# Side-chain recognition in a minibinder for a MarR regulator

The target is a MarR family transcriptional regulator from an unclassified Paenibacillus.

Target sequence: MKTINEMRTGALLRSAYQEVAKIINQKMESVGYEDIRTTHTPVLQPLYFSDSGLTATELAERSGITKQSMGELVKYLERQGYIHREKSQKDLRAWLIVLTPKGIEMMNKLYGIVTELDEEFAKKFGEESFSDLRDKLLNFIPIVQTINKR

Starting binder: VKLDENIDLDTVTPAEANRQMEAFAKYLKKALKEKGFIPEDEKPHPFLIFQIARNLLKEGRLPDDLKKKFEVFARIIHYLVELFPGV

Folding the sequences together gives this model.
């Protein structure tokens, strides 16, 4: 019984994320995206903000997963119609990965869902308390990344 | 929150960068509604504002008085999404 109150930061963050991700995945399913999970967003987010697409190598580097794991995610998302490959006009050996129109619409919906969810959190926790939590997480994560890269 | 068009992304905290991102998104949303690019009754989230403004810029339709604001907004977004690669 005493050990649950002694959870360290990593376990707390994992537990919180697991509950948030469950809600996001359920909401995405309810609007017709049953084949997308929050675990796909490390591929999808960089593409959403890119002007002209990214290579699988660039995606793997940005997300911190192996090139092989990125390749499997790309194949899956392509099969589901969310991304496609285009030959780079600057480097004919390179394939650029881009979002399809279906992929863009799905990401717009996802960001709408997470925005609405944050509004619900703020309502239940209090606006200032939730804003403070967000500020602390935003400043904490890069510190952890710095420790990881030394 | 005042817009900091001269924000220094090498020294700003990620929390302040996020507050600036939200402030620029709010400014651009209001301006795009006033210019007729977004219906007054819609409430697009900040990342959709980015997409709308970027598409307008690519099409040569982003008003000149918004180009600097969008440039700063985009720089802040790219800084944040490189730090936080997913949901």

All structures and binding effects described here were computed, and none was measured.

## 1. Q51M/R54S/V81R

In the starting binder, the initial reference, Gln51 hydrogen-bonded to the backbone of target Tyr48. Arg54 bonded to the target backbone from Tyr48 to Ser50 and paired with Asp51, while Val81 rested on target Phe49.

The combination was predicted to be neutral, and the reference stayed. Ser54 and Arg81 made no lasting contact, but the pose shifted: Met51 lay against target Phe49, Ser50 and Asp51, and binder Glu22 reached target Arg134. These gains may have offset the losses.

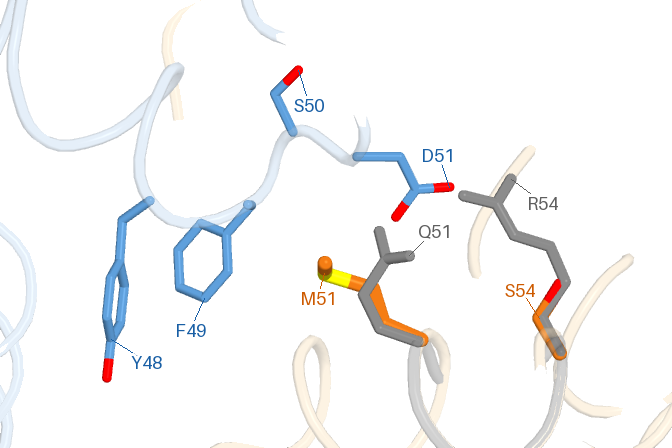
Q51M and R54S near target Tyr48, Phe49, Ser50 and Asp51, with the old binder superposed on the new pose, old side chains gray, new ones orange and target residues blue. Each close-up shows one of several predicted models, with close polar atoms joined by dashes; a bond that most other predictions lack is treated as absent in the text.

## 2. R19Y/F47Y/L83K

Binder Arg19 formed a salt bridge with target Asp135. Phe47 lay against target Tyr48, Phe49 and Tyr111, and Leu83 against target Pro142.

This variant ranked lower than the reference. Tyr47 preserved the aromatic contacts, but Tyr19 left the interface and Lys83 only grazed target Gln145. Losing a charge pair and a nonpolar contact could each have contributed.

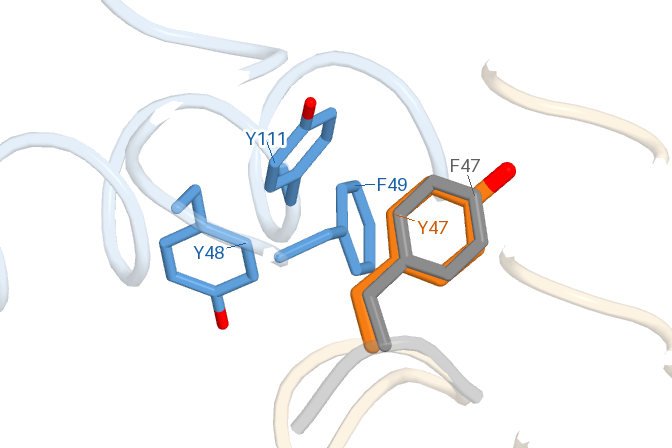
F47Y beside target Tyr48, Phe49 and Tyr111.

## 3. R19V/F50I

These edits replaced Arg19, the partner of target Asp135, and Phe50, which packed against target Phe49.

Predicted affinity was far lower. Val19 could not form the salt bridge, Ile50 scarcely reached Phe49, and binder Ala15 and His45 lost hydrogen bonds. Both branched side chains were probably too short for their sites, though their effects were not separated.

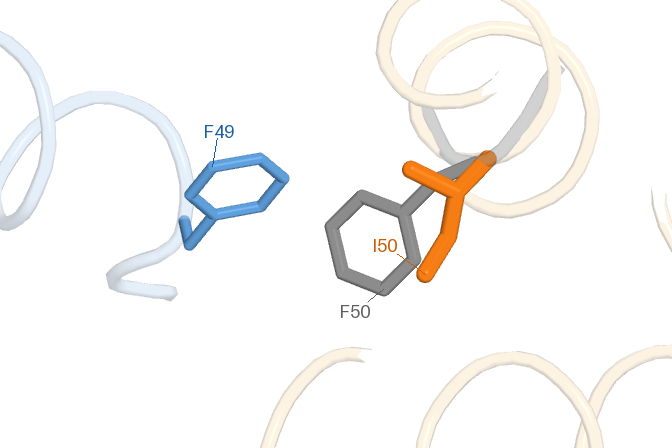
F50I beside target Phe49.

## 4. H45N

Binder loop residue His45 hydrogen-bonded to the backbone of target Asn108 and touched Tyr111, Gly112 and Thr115.

The edit was predicted to be tolerated, without displacing the reference. Asn45 retained only Thr115, and binder Phe47 let go of target Tyr48. The histidine's contacts apparently contributed little overall.

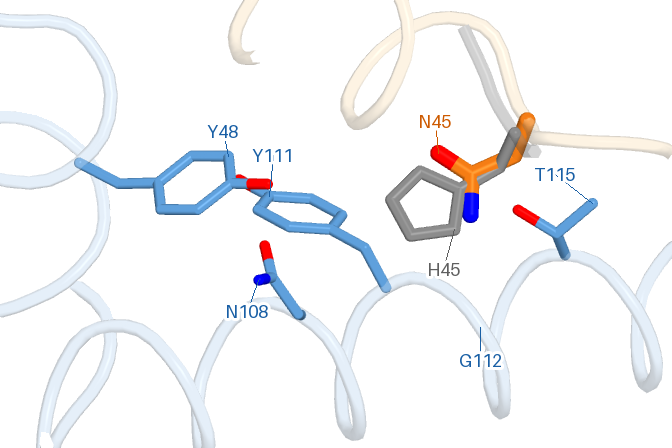
H45N with target Tyr48, Asn108, Tyr111, Gly112 and Thr115.

## 5. V87I

The binder's C-terminal Val87 touched target Thr38 and Thr41, and its backbone hydrogen-bonded to Tyr17 and Thr41.

The variant ranked higher and became the reference. Ile87 kept those bonds and traded Thr38 for target Leu110, Tyr111 and Val114. Its extra carbon probably let it reach further into this hydrophobic pocket.

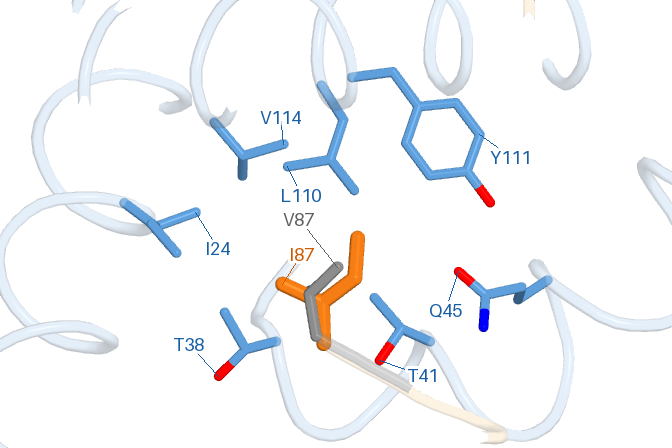
V87I among target residues including Thr38, Thr41, Leu110, Tyr111 and Val114.

## 6. A15E/F47Y/G86E

Binder Ala15 sat against target Asp135 and Leu138, with a backbone hydrogen bond to Asn139. Phe47 occupied the target's aromatic patch, and Gly86 brushed target Thr41, Pro42 and Gln45.

Together the edits were predicted to be strongly deleterious. Tyr47 again kept its contacts and Glu86 remained peripheral. Glu15 lost the Asn139 bond, while binder Pro14 slipped off target Asn139 and Pro142. Placing a carboxylate beside Asp135 may have disturbed the first helix, although that edit was not tested alone.

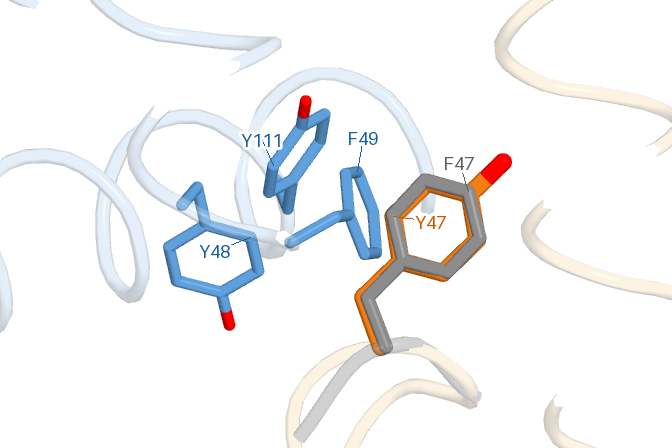
F47Y against target Tyr48, Phe49 and Tyr111.

## 7. N18D/R19K/F84V

In the first helix, Asn18 touched target Leu138 and Arg19 paired with target Asp135. In the binder's tail, Phe84 packed on target Leu138 and Ile141.

Predicted affinity was higher, and all three edits were carried forward. Asp18 added a salt bridge to target Arg134, and Lys19 maintained the one to Asp135. Val84 kept only its backbone bond to target Gln45, while binder Leu83 took up contact with Ile141. Complementary charges on neighboring residues offer a plausible explanation, but no single edit can be credited.

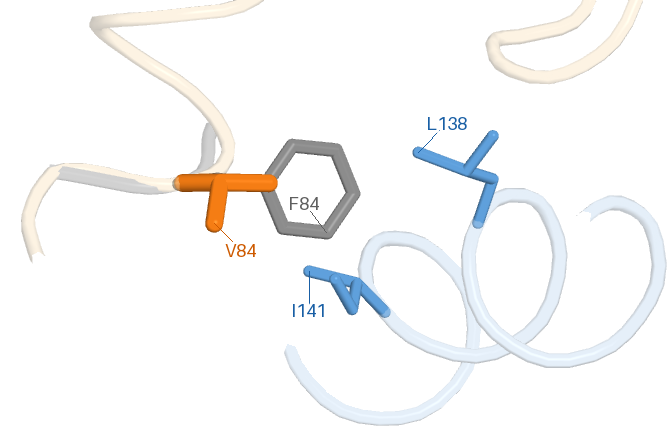
F84V near target Leu138 and Ile141.

## 8. H78K/V84F/I87V

Binder His78 touched target Phe49, Val84 bonded through its backbone to target Gln45, and Ile87 filled the pocket by target Leu110.

The set was predicted to be damaging. Phe84 recovered Leu138 and Ile141, but binder Leu83 lost Ile141, and neither Lys78 nor Val87 held a steady contact. The restored ring apparently could not compensate for a detached terminus and the other losses.

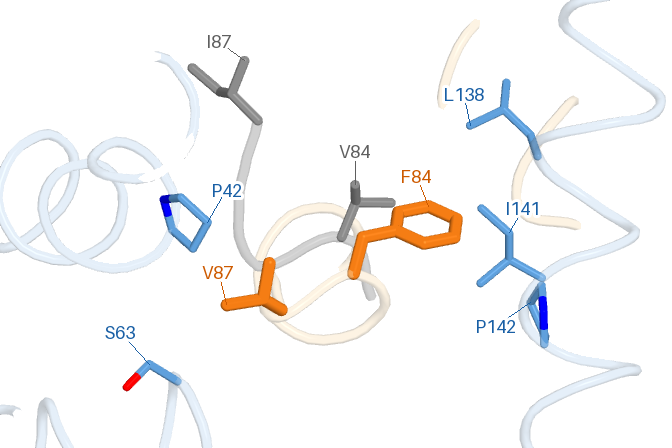
I87V and V84F with target Pro42, Ser63, Leu138, Ile141 and Pro142, the old binder overlaid on the new pose.

## 9. D18E/P85A

Binder Asp18 paired with target Arg134, and the backbone of Pro85 hydrogen-bonded to target Gln45.

The result ranked lower. Glu18 kept the salt bridge, whereas Ala85 made only glancing contacts, and the backbone bonds from the tail to target Gln45 and Thr41 disappeared. This suggests that proline's rigid ring had helped hold the tail in place, though the longer acid may also have mattered.

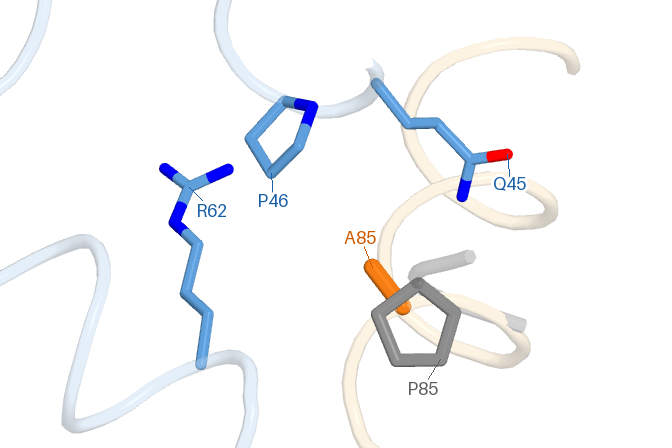
P85A near target Gln45, Pro46 and Arg62.

## 10. T13K

Thr13, just before the binder's first helix, lay at the very edge of target Asn139.

Lysine was predicted to be neutral and was not adopted here. It remained just as marginal, consistent with a position that contributed little to the interface.

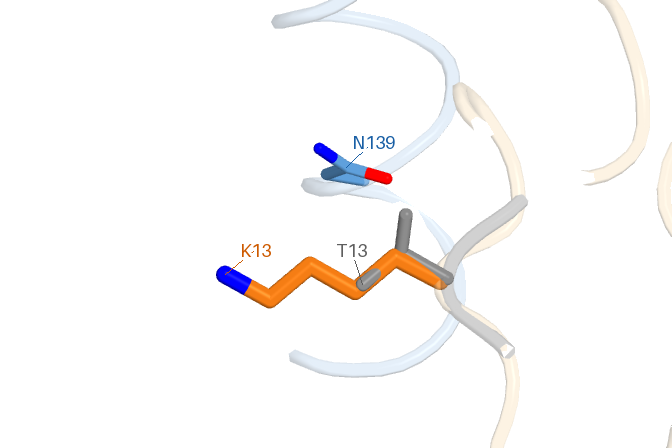
T13K beside target Asn139.

## 11. T13K/F47P

The edit near target Asn139 was now combined with one in the second helix, where Phe47 in the current reference touched target Phe49 and Tyr111.

This pair was predicted to be beneficial and became the reference. Pro47 kept both contacts and restored packing and a backbone hydrogen bond to target Tyr48, while binder Val81 gained target Pro46. Since T13K alone had been neutral, proline was the likely source. Tyr47 had made the same contacts in lower-ranking variants, so shape may matter too: proline suits the start of a helix and stacks compactly against aromatic rings.

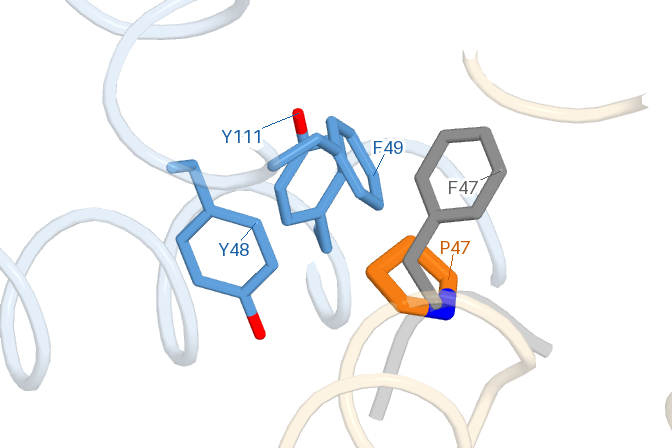
F47P among target Tyr48, Phe49 and Tyr111.

## 12. V81I/I87V

Binder Val81 touched target Gln45, Pro46 and Phe49, while Ile87 lay against target Thr41, Leu110 and Tyr111.

Predicted affinity was essentially unchanged, so the reference stood. Ile81 lost Pro46, but this time Val87 stayed seated, reaching target Thr38, Thr41, Leu110 and Val114. The advantage of isoleucine over valine at the terminus therefore seemed to depend on the surrounding sequence.

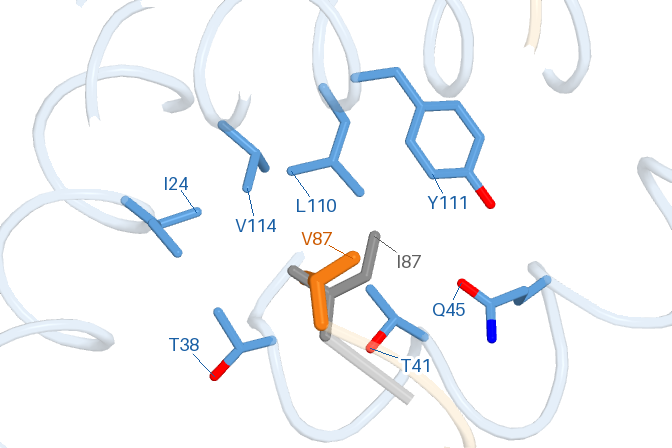
I87V in the pocket that includes target Thr38, Thr41, Leu110, Tyr111 and Val114.

## 13. P14S/A15N

Binder Pro14 packed on target Leu138, Asn139 and Pro142. Its neighbor Ala15 touched target Asp135 and bonded to Asn139.

The variant ranked far lower. It could not be placed on the target with confidence, so its contacts offered no explanation. Possibly this closely fitting helix end needed compact nonpolar residues.

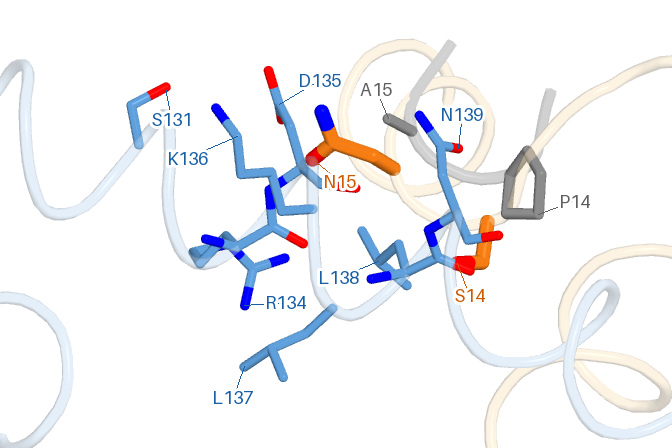
A15N and P14S, with the variant laid onto the earlier pose, near target Ser131 and Arg134 through Asn139.

## 14. V81G/E82I

In the third helix, Val81 covered target Gln45, Pro46 and Phe49, and Glu82 barely reached target Arg62.

These edits were predicted to be severely damaging. Neither new residue engaged the target, and binder Pro85 lost its bond to Gln45. Lost packing alone seemed insufficient, because the first variant had tolerated a disengaged Arg81 in a shifted pose. Glycine may also have loosened the helix leading into the tail, and Ile82 may have shared the blame.

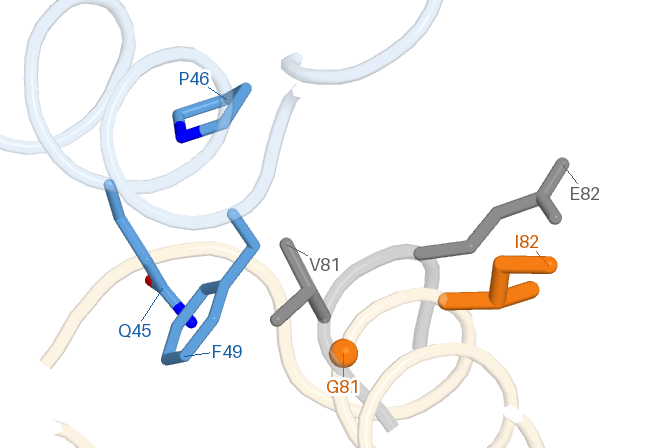
V81G and E82I near target Gln45, Pro46 and Phe49.

## 15. P14L

Here Pro14, which lay on target Leu138, Asn139 and Pro142, was changed alone.

Leucine was predicted to be deleterious. It exchanged Asn139 for target Ile141, and binder Ala15 lost both its contact with Asp135 and its bond to Asn139. Hydrophobicity was apparently not enough, and proline's shape probably set the position of the helix end.

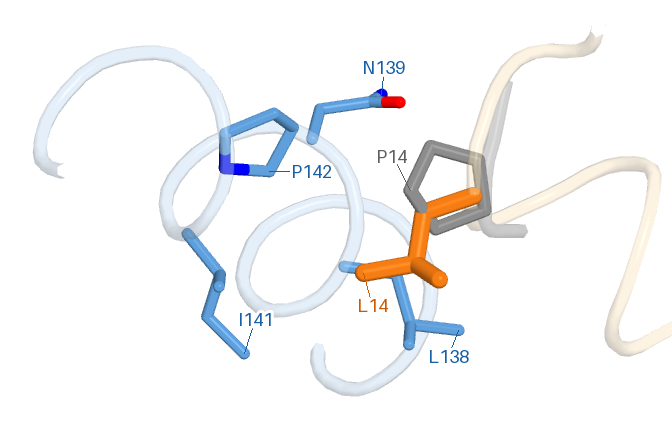
P14L against target Leu138, Asn139, Ile141 and Pro142.

## 16. I87N

Ile87 packed on target Thr41, Leu110 and Tyr111, with backbone bonds to Tyr17 and Thr41.

With asparagine, predicted affinity was lower. The terminus lost its hold, and binder Pro85 released target Gln45. An amide of similar size probably gained too little from a largely nonpolar pocket to give up its water.

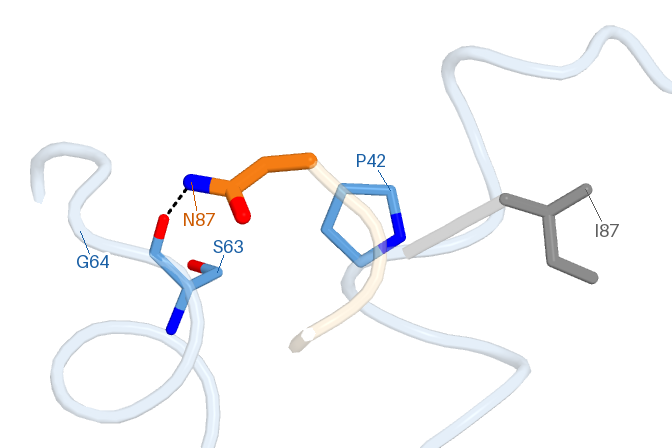
I87N near target Pro42, Ser63 and Gly64, with the old binder superposed on the new pose.

## 17. K13R/P47H

Binder Lys13 skimmed target Asn139. Pro47 nestled among target Tyr48, Phe49 and Tyr111, its backbone bonded to Tyr48.

This variant ranked lower. Arg13 packed more closely on Asn139, but His47 lost Tyr48, and binder Val84 and Pro85 lost their bonds to target Gln45. The pattern fitted a preference for proline at 47, although arginine's effect was not isolated.

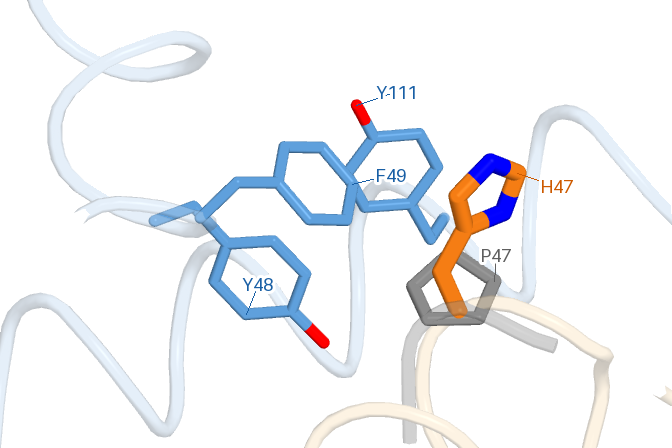
P47H beside target Tyr48, Phe49 and Tyr111.

## What the target asks of a binder

The best design was the reference from variant 11, T13K/N18D/R19K/F47P/F84V/V87I. It ranked far higher than the start, and its interface was predicted with confidence.

Final binder: VKLDENIDLDTVKPAEADKQMEAFAKYLKKALKEKGFIPEDEKPHPPLIFQIARNLLKEGRLPDDLKKKFEVFARIIHYLVELVPGI

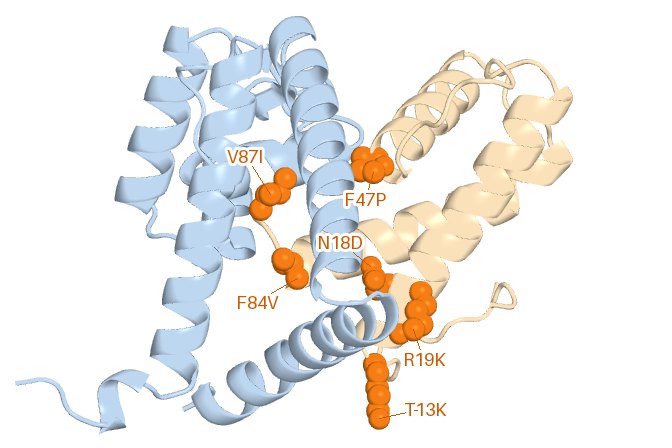
The final complex, with the target pale blue, the binder pale orange and side chains that differ from the start shown as orange spheres.

Against the target helix running from Arg134 to Pro142, the predictions favored compact Pro14 and Ala15, followed by an acid at binder position 18 for Arg134 and a base at 19 for Asp135. Variants with larger or polar residues at 14 or 15, or without the positive charge at 19, all ranked lower, though most carried several edits.

At the aromatic patch of target Tyr48, Phe49 and Tyr111, they favored proline at binder position 47, supported by Phe50 and an aliphatic residue at 81. Gln51 and Arg54 bonded to the target backbone there, but these residues, like His45 and position 13, allowed some substitution.

In the tail, they favored Leu83 against target Ile141, Pro85 beside Gln45, and a branched hydrophobic residue at 87, with isoleucine the safer choice for the pocket by Leu110 and Tyr111. They argued against a polar residue in that pocket, and against changes likely to loosen the backbone leading to it, such as glycine at 81 or alanine at 85.